# Building a Helical Binder Around Phe126 of a DUF4145 Domain

Phe126 is the residue to find first on this target, a bacterial DUF4145 domain-containing protein. It sits on a helix, and the starting binder, a 68-residue minibinder of three helices, surrounds it with Leu3, Leu7, Met47, Leu57, Val60 and Leu61. Around it lies a mostly oily surface, including the target's Leu59, Leu77, Leu90, Leu94 and Val130, with charged residues such as Lys74, Glu89, Arg98 and Glu119 nearby.

Every structure here is modelled, and every verdict on binding comes from a predicted score of the interface; nothing is measured. Each mutant is built from the running best and compared with it.

Target sequence: MQHIFFVTNNSTTECFPPERLDFDATDIPKPLVASLTEAITCHSLECYIASALMVRRTLEELCKDRGATGKNLKERLASLGTKVVLPTELLEALDHLRLLGNDAAHIESQEYDKIGKPEVEIAVAFTKEVLKAVYQYSGLLDKLKGLKKTPGP

Starting binder: SSLIDLLEKLLKIYEEKAKEAEKKGDKKRARFYKAMAKILREAIKEMKKNGPSLKALIFVLAFFFGLS

Structure prediction before any mutation:
């Protein structure tokens, strides 16, 4: 009747597939890589709430490292996103969110927002791509722009 | 492609949940899942048009963790 022992006791120490090394973490700060790796581990164990918490931690550390400001994670992520020009289509989507946001925010803490496998898959996958864009791609572009004709400070 | 596939899978789930909520007369859940579906459609449109830009990625994450 207890199912815990068959998982934790005998079988395997590998709780995740080896292919979790499926992205190149070069230049990403090690604390971010570690917390995202824990999120992937939790997801593979079907511990979706724990996985989402580790993604949230990863995003909070990202915002701290990049100097994003705001009263909560939502505002800090939005601050990170507004450092570039938003497409008109996304601005329209944000306006629709704002119009519905009071009603949606009112009910999201209920049974409607249970974290499941597909939500965490998206959270992990998008966080990987954000880390790559922030540390690997944007960093290279900033260096190239800084090397070109930008008379220094 | 794989990011868009994930969003499209979730979009179908939220569309189904909106339909179920409407059948039960649960207007608040129906409104919630319809709003979630609309946000996913806009994110999918953006990513198909411009690829997974930093703005689109952050928008989706801010949406999931901010629920705004």
């Amino acid at each position: 009747m207890q199912h815990i022992f068959f998982v934790t006791n005998n079988s395997t120490t590998e709780c995740f597939p080896p292919e979790r090394l499926d992205f190149d973490a070069t230049d990403i700060p090690k604390p971010l890589v570690a917390s995202l790796t824990e999120a992937i581990t939790c997801h593979s164990l079907e511990c979706y709430i724990a996985s989402a918490l580790m993604v949230r931690r990863t995003l909070e550390e990202l915002c701290k490292d990049r100097g994003a400001t705001g009263k909560n994670l939502k505002e800090r992520l939005a601050s990170l996103g507004t450092k570039v020009v938003l497409p008109t289509e996304l601005l329209e989507a944000l306006d629709h969110l704002r119009l519905l946001g009071n009603d949606a925010a009112h009910i999201e803490s209920q049974e409607y927002d249970k974290i499941g496998k597909p939500e965490v898959e998206i959270a992990v996958a998008f966080t990987k791509e954000v880390l790559k864009a922030v540390y690997q791609y944007s960093g290279l572009l900033d260096k190239l722009k800084g090397l070109k004709k930008t008379p220094g400070p | 492609s794989s990011l868009i596939d994930l969003l499209e899978k979730l979009l179908k789930i939220y569309e189904e949940k909106a339909k179920e909520a409407e059948k039960k007369g649960d207007k608040k859940r129906a409104r919630f899942y319809k709003a979630m579906a609309k946000i996913l459609r806009e994110a999918i449109k953006e990513m198909k048009k411009n690829g997974p830009s930093l703005k689109a990625l952050i928008f989706v994450l801010a949406f999931f963790f901010g629920l705004s």

## p.Glu42Leu and p.Gly66Glu

For p.Glu42Leu with p.Gly66Glu, the model expects binding to rise, and this mutant becomes the running best. On helix 2, Glu42 only grazes the target's Glu89; Leu42 rests against Glu89 and Leu90. On helix 3, Gly66 lies beside the target's Lys74, and Glu66 makes light contact with Lys74 and Arg98. Charge offers a likely reason: one acid leaves an acidic neighbor, and another arrives near two basic residues. The pair is tested together, so neither mutation can claim the gain.

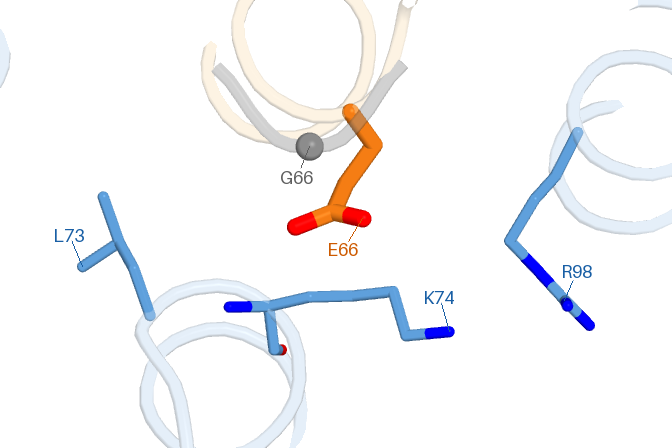
Close-up of p.Gly66Glu near target residues Leu73, Lys74 and Arg98, with the old side chain gray, the new one orange and the target's residues blue. Each close-up shows one of several predicted models, with close polar atoms joined by dashes; only those that persist from model to model count as bonds in the text.

## p.Leu6Gln, p.Glu20Asn and p.Ala62Ile

The predicted outcome of p.Leu6Gln, p.Glu20Asn and p.Ala62Ile is no real change in binding to the target, so the running best stays. On helix 1, Leu6 covers the target's Glu121 and Ile122; Gln6 keeps only Ile122. Position 20 has no steady contact before or after. On helix 3, Ala62 brushes the target's Leu94, whereas Ile62 lies against Lys74. Tyr33 also loses its packing on the target's Tyr112. Small gains and losses may cancel here, but the contacts cannot settle it.

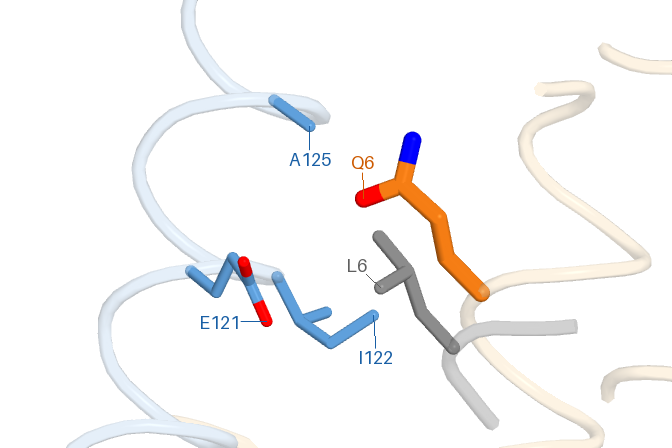
Close-up of p.Leu6Gln near target residues Glu121, Ile122 and Ala125.

## p.Lys55Tyr, p.Phe59Leu and p.Leu61Asn

Re: p.Lys55Tyr, p.Phe59Leu and p.Leu61Asn on this binder — it is predicted to bind the target far more loosely, and the running best stays. All three positions are on helix 3. Lys55 contacts the target's Val84, Leu86 and Pro87, and its side chain hydrogen-bonds to the backbone of Val85; Tyr55 keeps only Val84 and Leu86. Phe59 leaves the target's Leu90 and Leu94, and Leu59 meets Phe126 instead. Leu61 sits among the target's Leu59, Ala123 and Phe126, while Asn61 merely skims Lys74, Leu77 and Ala78.

The whole binder shifts. Leu10 loses the target's Pro118 and Glu119, and Tyr14 loses its hydrogen bond to Glu119. New contacts from Arg29, Phe32 and Tyr33 to the target's Ile107, Glu108 and Glu111 do not make up for this. A polar asparagine is probably a poor substitute for leucine in oily surroundings, though the other two mutations may contribute.

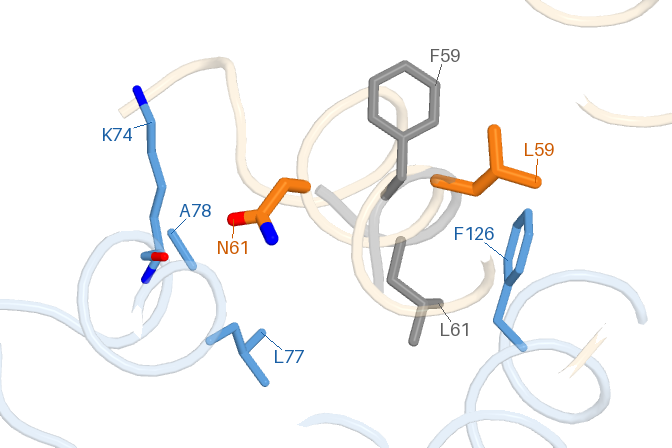
Close-up of p.Leu61Asn and p.Phe59Leu near target residues Lys74, Leu77, Ala78 and Phe126, with the old binder laid onto the new pose.

## p.Arg31Glu, p.Ile39Ala and p.Phe63Met

The p.Arg31Glu, p.Ile39Ala and p.Phe63Met variant is predicted to bind the target better, and it becomes the running best. On helix 2, Arg31 just reaches the target's Leu100, and Glu31 settles against it. Ile39 packs against the target's Ala93, Leu94 and Leu97, but Ala39 has only faint contact with Ala93 and Leu97. On helix 3, Phe63 covers Leu94 and Leu97, which Met63 touches lightly.

Direct contact therefore shrinks at two of the three positions. Meanwhile Ala35 gains the target's Leu97, Ile58 gains Val84 and Phe59 gains Ala93. Trimming bulk may let these neighbors sit closer, but that is only an inference.

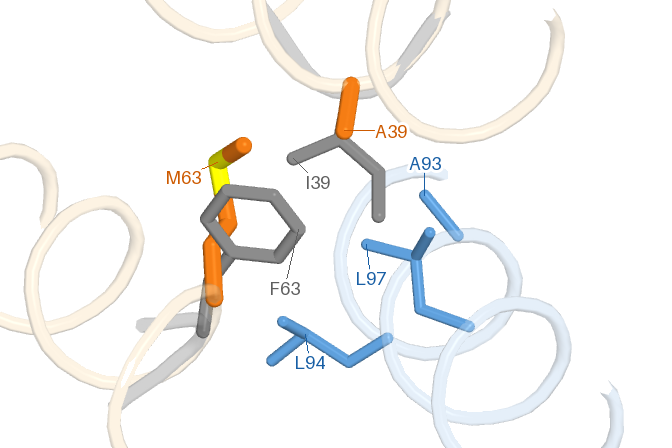
Close-up of p.Ile39Ala and p.Phe63Met near target residues Ala93, Leu94 and Leu97.

## p.Lys45Arg, p.Phe59Tyr and p.Ala62Ile

For p.Lys45Arg, p.Phe59Tyr and p.Ala62Ile, the model expects binding to rise, and this mutant is the new running best. On helix 2, Lys45 has no steady partner, while Arg45 forms a salt bridge with the target's Glu89. On helix 3, Tyr59 keeps the target's Leu90 and Leu94 but drops Ala93. Ile62 retains Lys74 and Leu94 and adds Leu77.

Elsewhere, Glu66 now forms a salt bridge with the target's Lys74, and Phe65 trades Ala123 for Leu73. Ile58 exchanges Val84 for Leu80, and Leu54 loses Val84. Opposite charges and a larger oily side chain plausibly help, but the mutations are not separated.

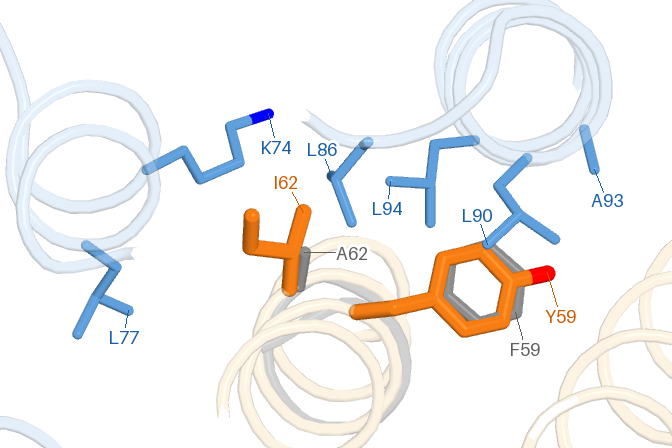
Close-up of p.Phe59Tyr and p.Ala62Ile near target residues Lys74, Leu77, Leu86, Leu90, Ala93 and Leu94.

## p.Glu20Asn, p.Ala21Tyr and p.Leu67Met

The predicted outcome of p.Glu20Asn, p.Ala21Tyr and p.Leu67Met is no real change in binding to the target; the running best stays. On helix 1, position 20 again touches nothing steadily, but Tyr21 gains a hydrogen bond to the target's Asp113, where Ala21 had no contact. At the end of helix 3, Leu67 packs against the target's Glu119 and Met67 does not. Tyr14 picks up packing on Glu119, while Phe32 loses Leu100. The new hydrogen bond may simply be offset by the losses.

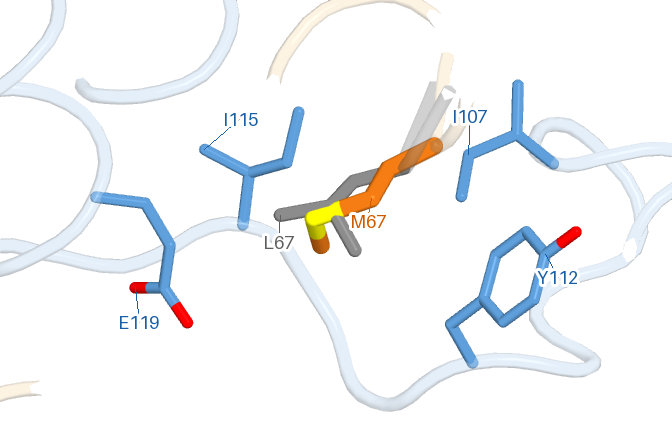
Close-up of p.Leu67Met near target residues Ile107, Tyr112, Ile115 and Glu119.

## p.Leu3Phe, p.Lys28Arg and p.Tyr33Arg

Re: p.Leu3Phe, p.Lys28Arg and p.Tyr33Arg on this binder — it is predicted to bind the target far more loosely, so the running best stays. On helix 1, Leu3 contacts the target's Ala125, Phe126 and Glu129; Phe3 loses Ala125. On helix 2, Arg28 forms a salt bridge with the target's Asp103, which Lys28 only skirts. Tyr33's side chain hydrogen-bonds to the backbone of Tyr112, but Arg33 has no steady contact.

Arg29 also loses the target's Tyr112, and Ile62 loses Leu94. Losing Tyr33's contact may outweigh the new salt bridge, though Phe3 could matter too.

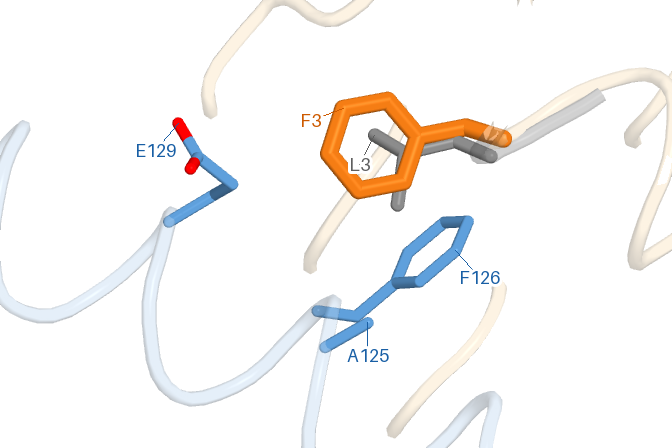
Close-up of p.Leu3Phe near target residues Ala125, Phe126 and Glu129.

## p.Leu57Ser, p.Leu61Asn and p.Ser68Gly

The p.Leu57Ser, p.Leu61Asn and p.Ser68Gly variant is predicted to bind the target far worse, and the running best stays. On helix 3, Leu57 lies against the target's Phe126, Glu129 and Val130, and Leu61 against Leu59, Ala123, Phe126 and Val130. Ser68, in the tail, just meets Ile115. The model cannot place the mutant reliably, so its new contacts are unreadable. Two small polar side chains replacing leucines near Phe126 are a likely cause.

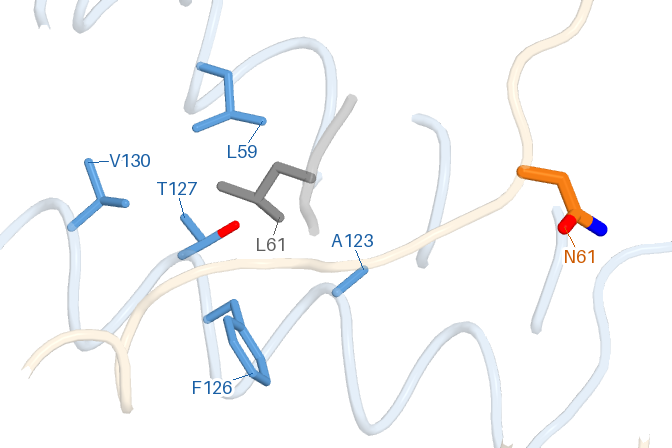
Close-up of p.Leu61Asn near target residues Leu59, Ala123, Phe126, Thr127 and Val130, with the variant laid onto the earlier design's pose.

## p.Met47Ile, p.Ile58Glu and p.Leu61Thr

For p.Met47Ile, p.Ile58Glu and p.Leu61Thr, the model expects binding to fall sharply, and the running best stays. Met47, on helix 2, contacts the target's Phe126. On helix 3, Ile58 packs against Leu77 and Leu80, and Leu61 keeps the four contacts just described. No dependable placement emerges for the replacements. A charged Glu58 facing two leucines is a plausible problem, as is polar Thr61, but the mutant does not separate them.

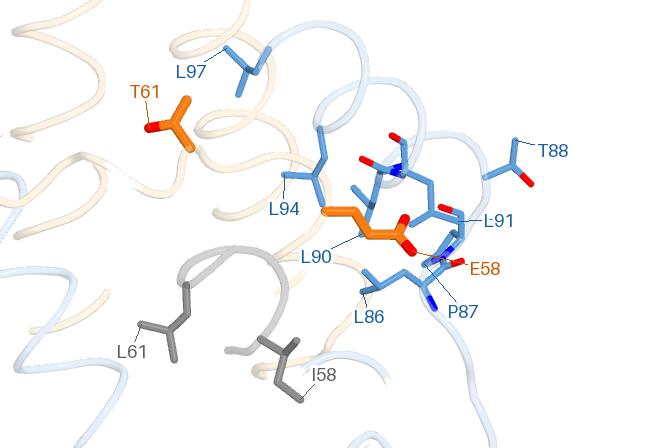
Close-up of p.Leu61Thr and p.Ile58Glu near target residues Leu86, Pro87, Thr88, Leu90, Leu91, Leu94 and Leu97, with the variant laid onto the earlier design's pose.

## p.Asp26Ser, p.Phe32Pro and p.Phe64Met

The predicted outcome of p.Asp26Ser, p.Phe32Pro and p.Phe64Met is a loss of binding to the target, and the running best stays. Position 26, in a loop, has no steady contact either way. On helix 2, Phe32 packs against the target's Leu97 and Leu100; Pro32 keeps only Leu100. On helix 3, Phe64 spans Ala52, Ile115, Glu119 and Ala123, while Met64 holds Glu119 and gains Ile122. Glu66 switches its salt bridge from the target's Lys74 to Arg98. Proline tends to disrupt helices, which may explain part of the loss.

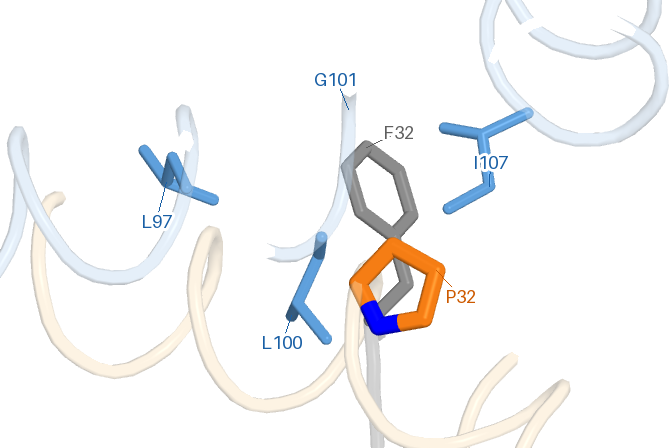
Close-up of p.Phe32Pro near target residues Leu97, Leu100, Gly101 and Ile107.

## p.Leu42Phe, p.Leu61Tyr and p.Leu67Met

Re: p.Leu42Phe, p.Leu61Tyr and p.Leu67Met on this binder — it is predicted to bind the target far more loosely; the running best stays. Leu42 contacts the target's Glu89 and Leu90, Leu61 sits by Phe126 and its oily neighbors, and Leu67 meets Glu119. The mutant has no trustworthy pose. Tyr61 is bulkier than leucine and carries a polar group, so it may fit poorly, but Phe42 is also untested alone.

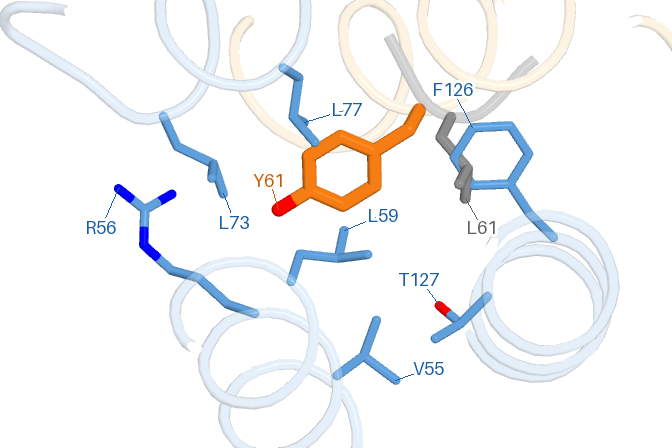
Close-up of p.Leu61Tyr near target residues Val55, Arg56, Leu59, Leu73, Leu77, Phe126 and Thr127.

## p.Leu6Gln and p.Ser68Gln

The p.Leu6Gln and p.Ser68Gln variant is predicted to bind the target about as well, so the running best stays. Gln6 again gives up the target's Glu121 and keeps Ile122. In the tail, Gln68 packs against Ile115, which Ser68 only grazes. Phe32 gains the target's Gly101 and Leu54 gains Val84, while Ile58 loses Leu80. Position 6 seems to tolerate a polar side chain, perhaps because its part of the interface is less oily.

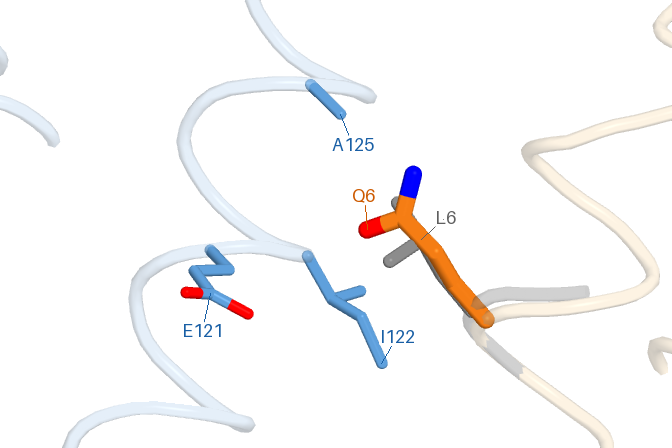
Close-up of p.Leu6Gln near target residues Glu121, Ile122 and Ala125.

## p.Leu57Met, p.Phe64Leu and p.Ser68Gln

For p.Leu57Met, p.Phe64Leu and p.Ser68Gln, the model expects binding to hold, and the running best stays. Met57 keeps the target's Phe126 and Glu129 but loses Val130. Leu64 retains Glu119 and Ala123, gains Ile122, and gives up Ala52 and Ile115. Gln68 has only slight contact with Ala52 and Ile115. Leu3, Ile58 and Phe65 each lose one contact, to the target's Ala125, Leu80 and Leu73. Positions 57 and 64 both stay oily, which likely limits the cost.

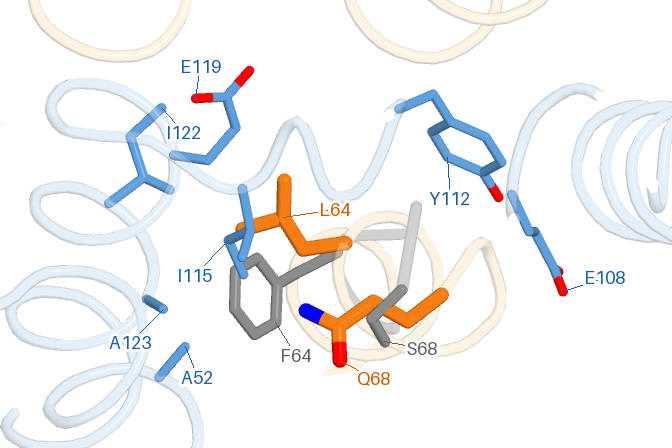
Close-up of p.Phe64Leu and p.Ser68Gln near target residues Ala52, Glu108, Tyr112, Ile115, Glu119, Ile122 and Ala123.

## p.Leu3Lys, p.Met36Gln and p.Leu57His

The predicted outcome of p.Leu3Lys, p.Met36Gln and p.Leu57His is a large loss of binding to the target, and the running best stays. Leu3 meets the target's Ala125, Phe126 and Glu129; Met36, on helix 2, meets Leu97; Leu57 meets Phe126, Glu129 and Val130. The replacements have no reliable pose. All three exchange an oily side chain for a polar or charged one, a likely shared weakness.

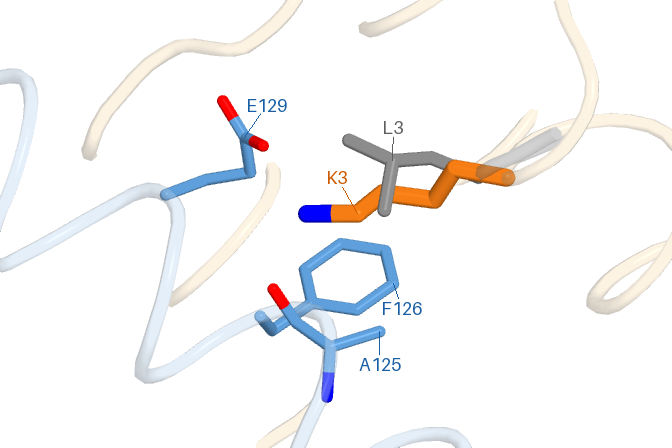
Close-up of p.Leu3Lys near target residues Ala125, Phe126 and Glu129, with the variant laid onto the earlier design's pose.

## p.Leu57Ile and p.Tyr59Phe

Re: p.Leu57Ile and p.Tyr59Phe on this binder — it is predicted to bind the target just like the running best, which stays. Ile57 keeps all three of Leu57's contacts, and Phe59 keeps the target's Leu90 and Leu94. Leu54 and Ile58 gain Val84, while Phe32 loses Leu100, Leu54 loses Val130 and Leu61 loses Ala123. Similar size and oiliness at 57, and an aromatic ring kept at 59, fit this result.

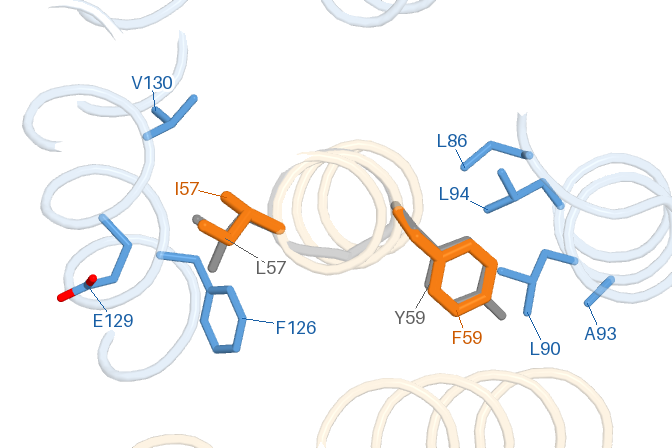
Close-up of p.Leu57Ile and p.Tyr59Phe near target residues Leu86, Leu90, Ala93, Leu94, Phe126, Glu129 and Val130.

## p.Val60Leu, p.Phe65Leu and p.Leu67His

The p.Val60Leu, p.Phe65Leu and p.Leu67His variant is predicted to bind the target far worse, and the running best stays. All three lie on helix 3. Val60 contacts the target's Phe126, Phe65 contacts Arg56, Leu59 and Leu73, and Leu67 contacts Glu119. Without a dependable pose, the new contacts stay unknown. Leu65 may fill less space than phenylalanine, but any of the three could be responsible.

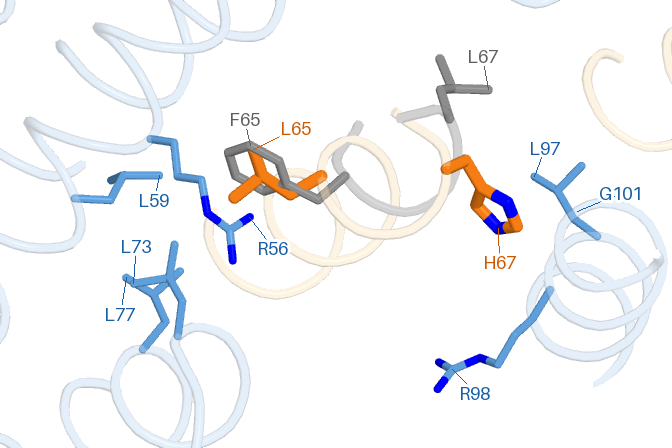
Close-up of p.Phe65Leu and p.Leu67His near target residues Arg56, Leu59, Leu73, Leu77, Leu97, Arg98 and Gly101.

## p.Lys9Arg, p.Leu57Met and p.Phe64Leu

For p.Lys9Arg, p.Leu57Met and p.Phe64Leu, the model expects binding to hold, and the running best stays. On helix 1, position 9 only skims the target's Glu121 with either side chain. Met57 keeps all of Leu57's contacts here. Leu64 again swaps Ala52 and Ile115 for Ile122, and Phe65 loses Leu73. Keeping the charge at 9 and the oily character at 57 and 64 probably explains the small effect.

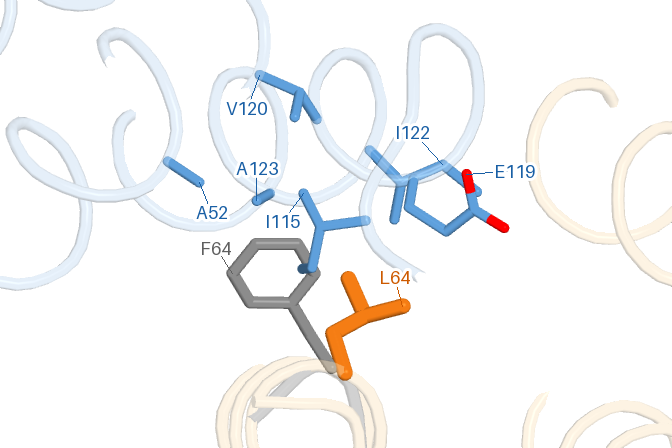
Close-up of p.Phe64Leu near target residues Ala52, Ile115, Glu119, Val120, Ile122 and Ala123.

## The overall best

The best design is the p.Lys45Arg, p.Phe59Tyr and p.Ala62Ile mutant, which also carries p.Glu42Leu, p.Gly66Glu, p.Arg31Glu, p.Ile39Ala and p.Phe63Met. It is predicted to bind far better than the starting binder.

Final binder: SSLIDLLEKLLKIYEEKAKEAEKKGDKKRAEFYKAMAKALRLAIREMKKNGPSLKALIYVLIMFFELS

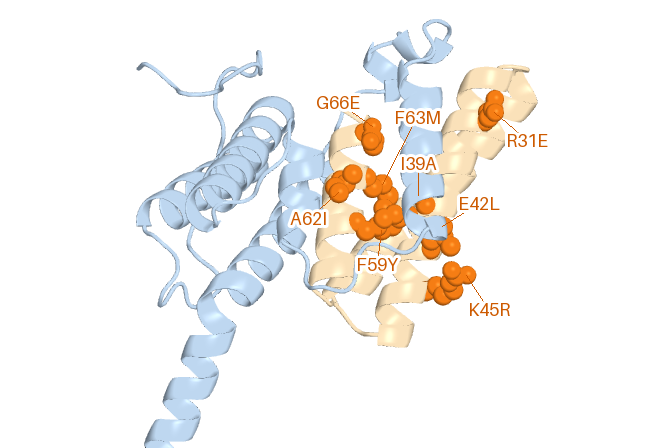
The whole final complex, with the target pale blue, the binder pale orange and the side chains that differ from the start shown as orange spheres.

## What this target wants from a binder

The predictions favor an oily core around the target's Phe126. Leucine at 61 looks most important: asparagine, threonine and tyrosine there all appear in far weaker mutants, though always with other mutations. Position 57 accepts leucine, methionine or isoleucine, whereas serine and histidine appear only in failing combinations. Leucine at 3 and isoleucine at 58 are also best kept, with less certainty.

Toward the target's Leu90 and Leu94, position 59 suits tyrosine or phenylalanine about equally. Isoleucine at 62 belongs to the best design, but an earlier mutant carrying it shows no gain, so its value may depend on its surroundings. Position 64 tolerates leucine in place of phenylalanine.

At the charged rim, the predictions favor arginine at 45 facing the target's Glu89 and glutamate at 66 facing Lys74, with leucine at 42 beside Glu89. Tyr33, which bonds to the backbone of Tyr112, is worth keeping. Position 6 is more forgiving and takes glutamine without apparent cost.

What to avoid is polar or charged side chains in the oily core, proline within helix 2, and trust in a new salt bridge to repair losses elsewhere. Because most mutations are tested in groups, these are leads to test one at a time.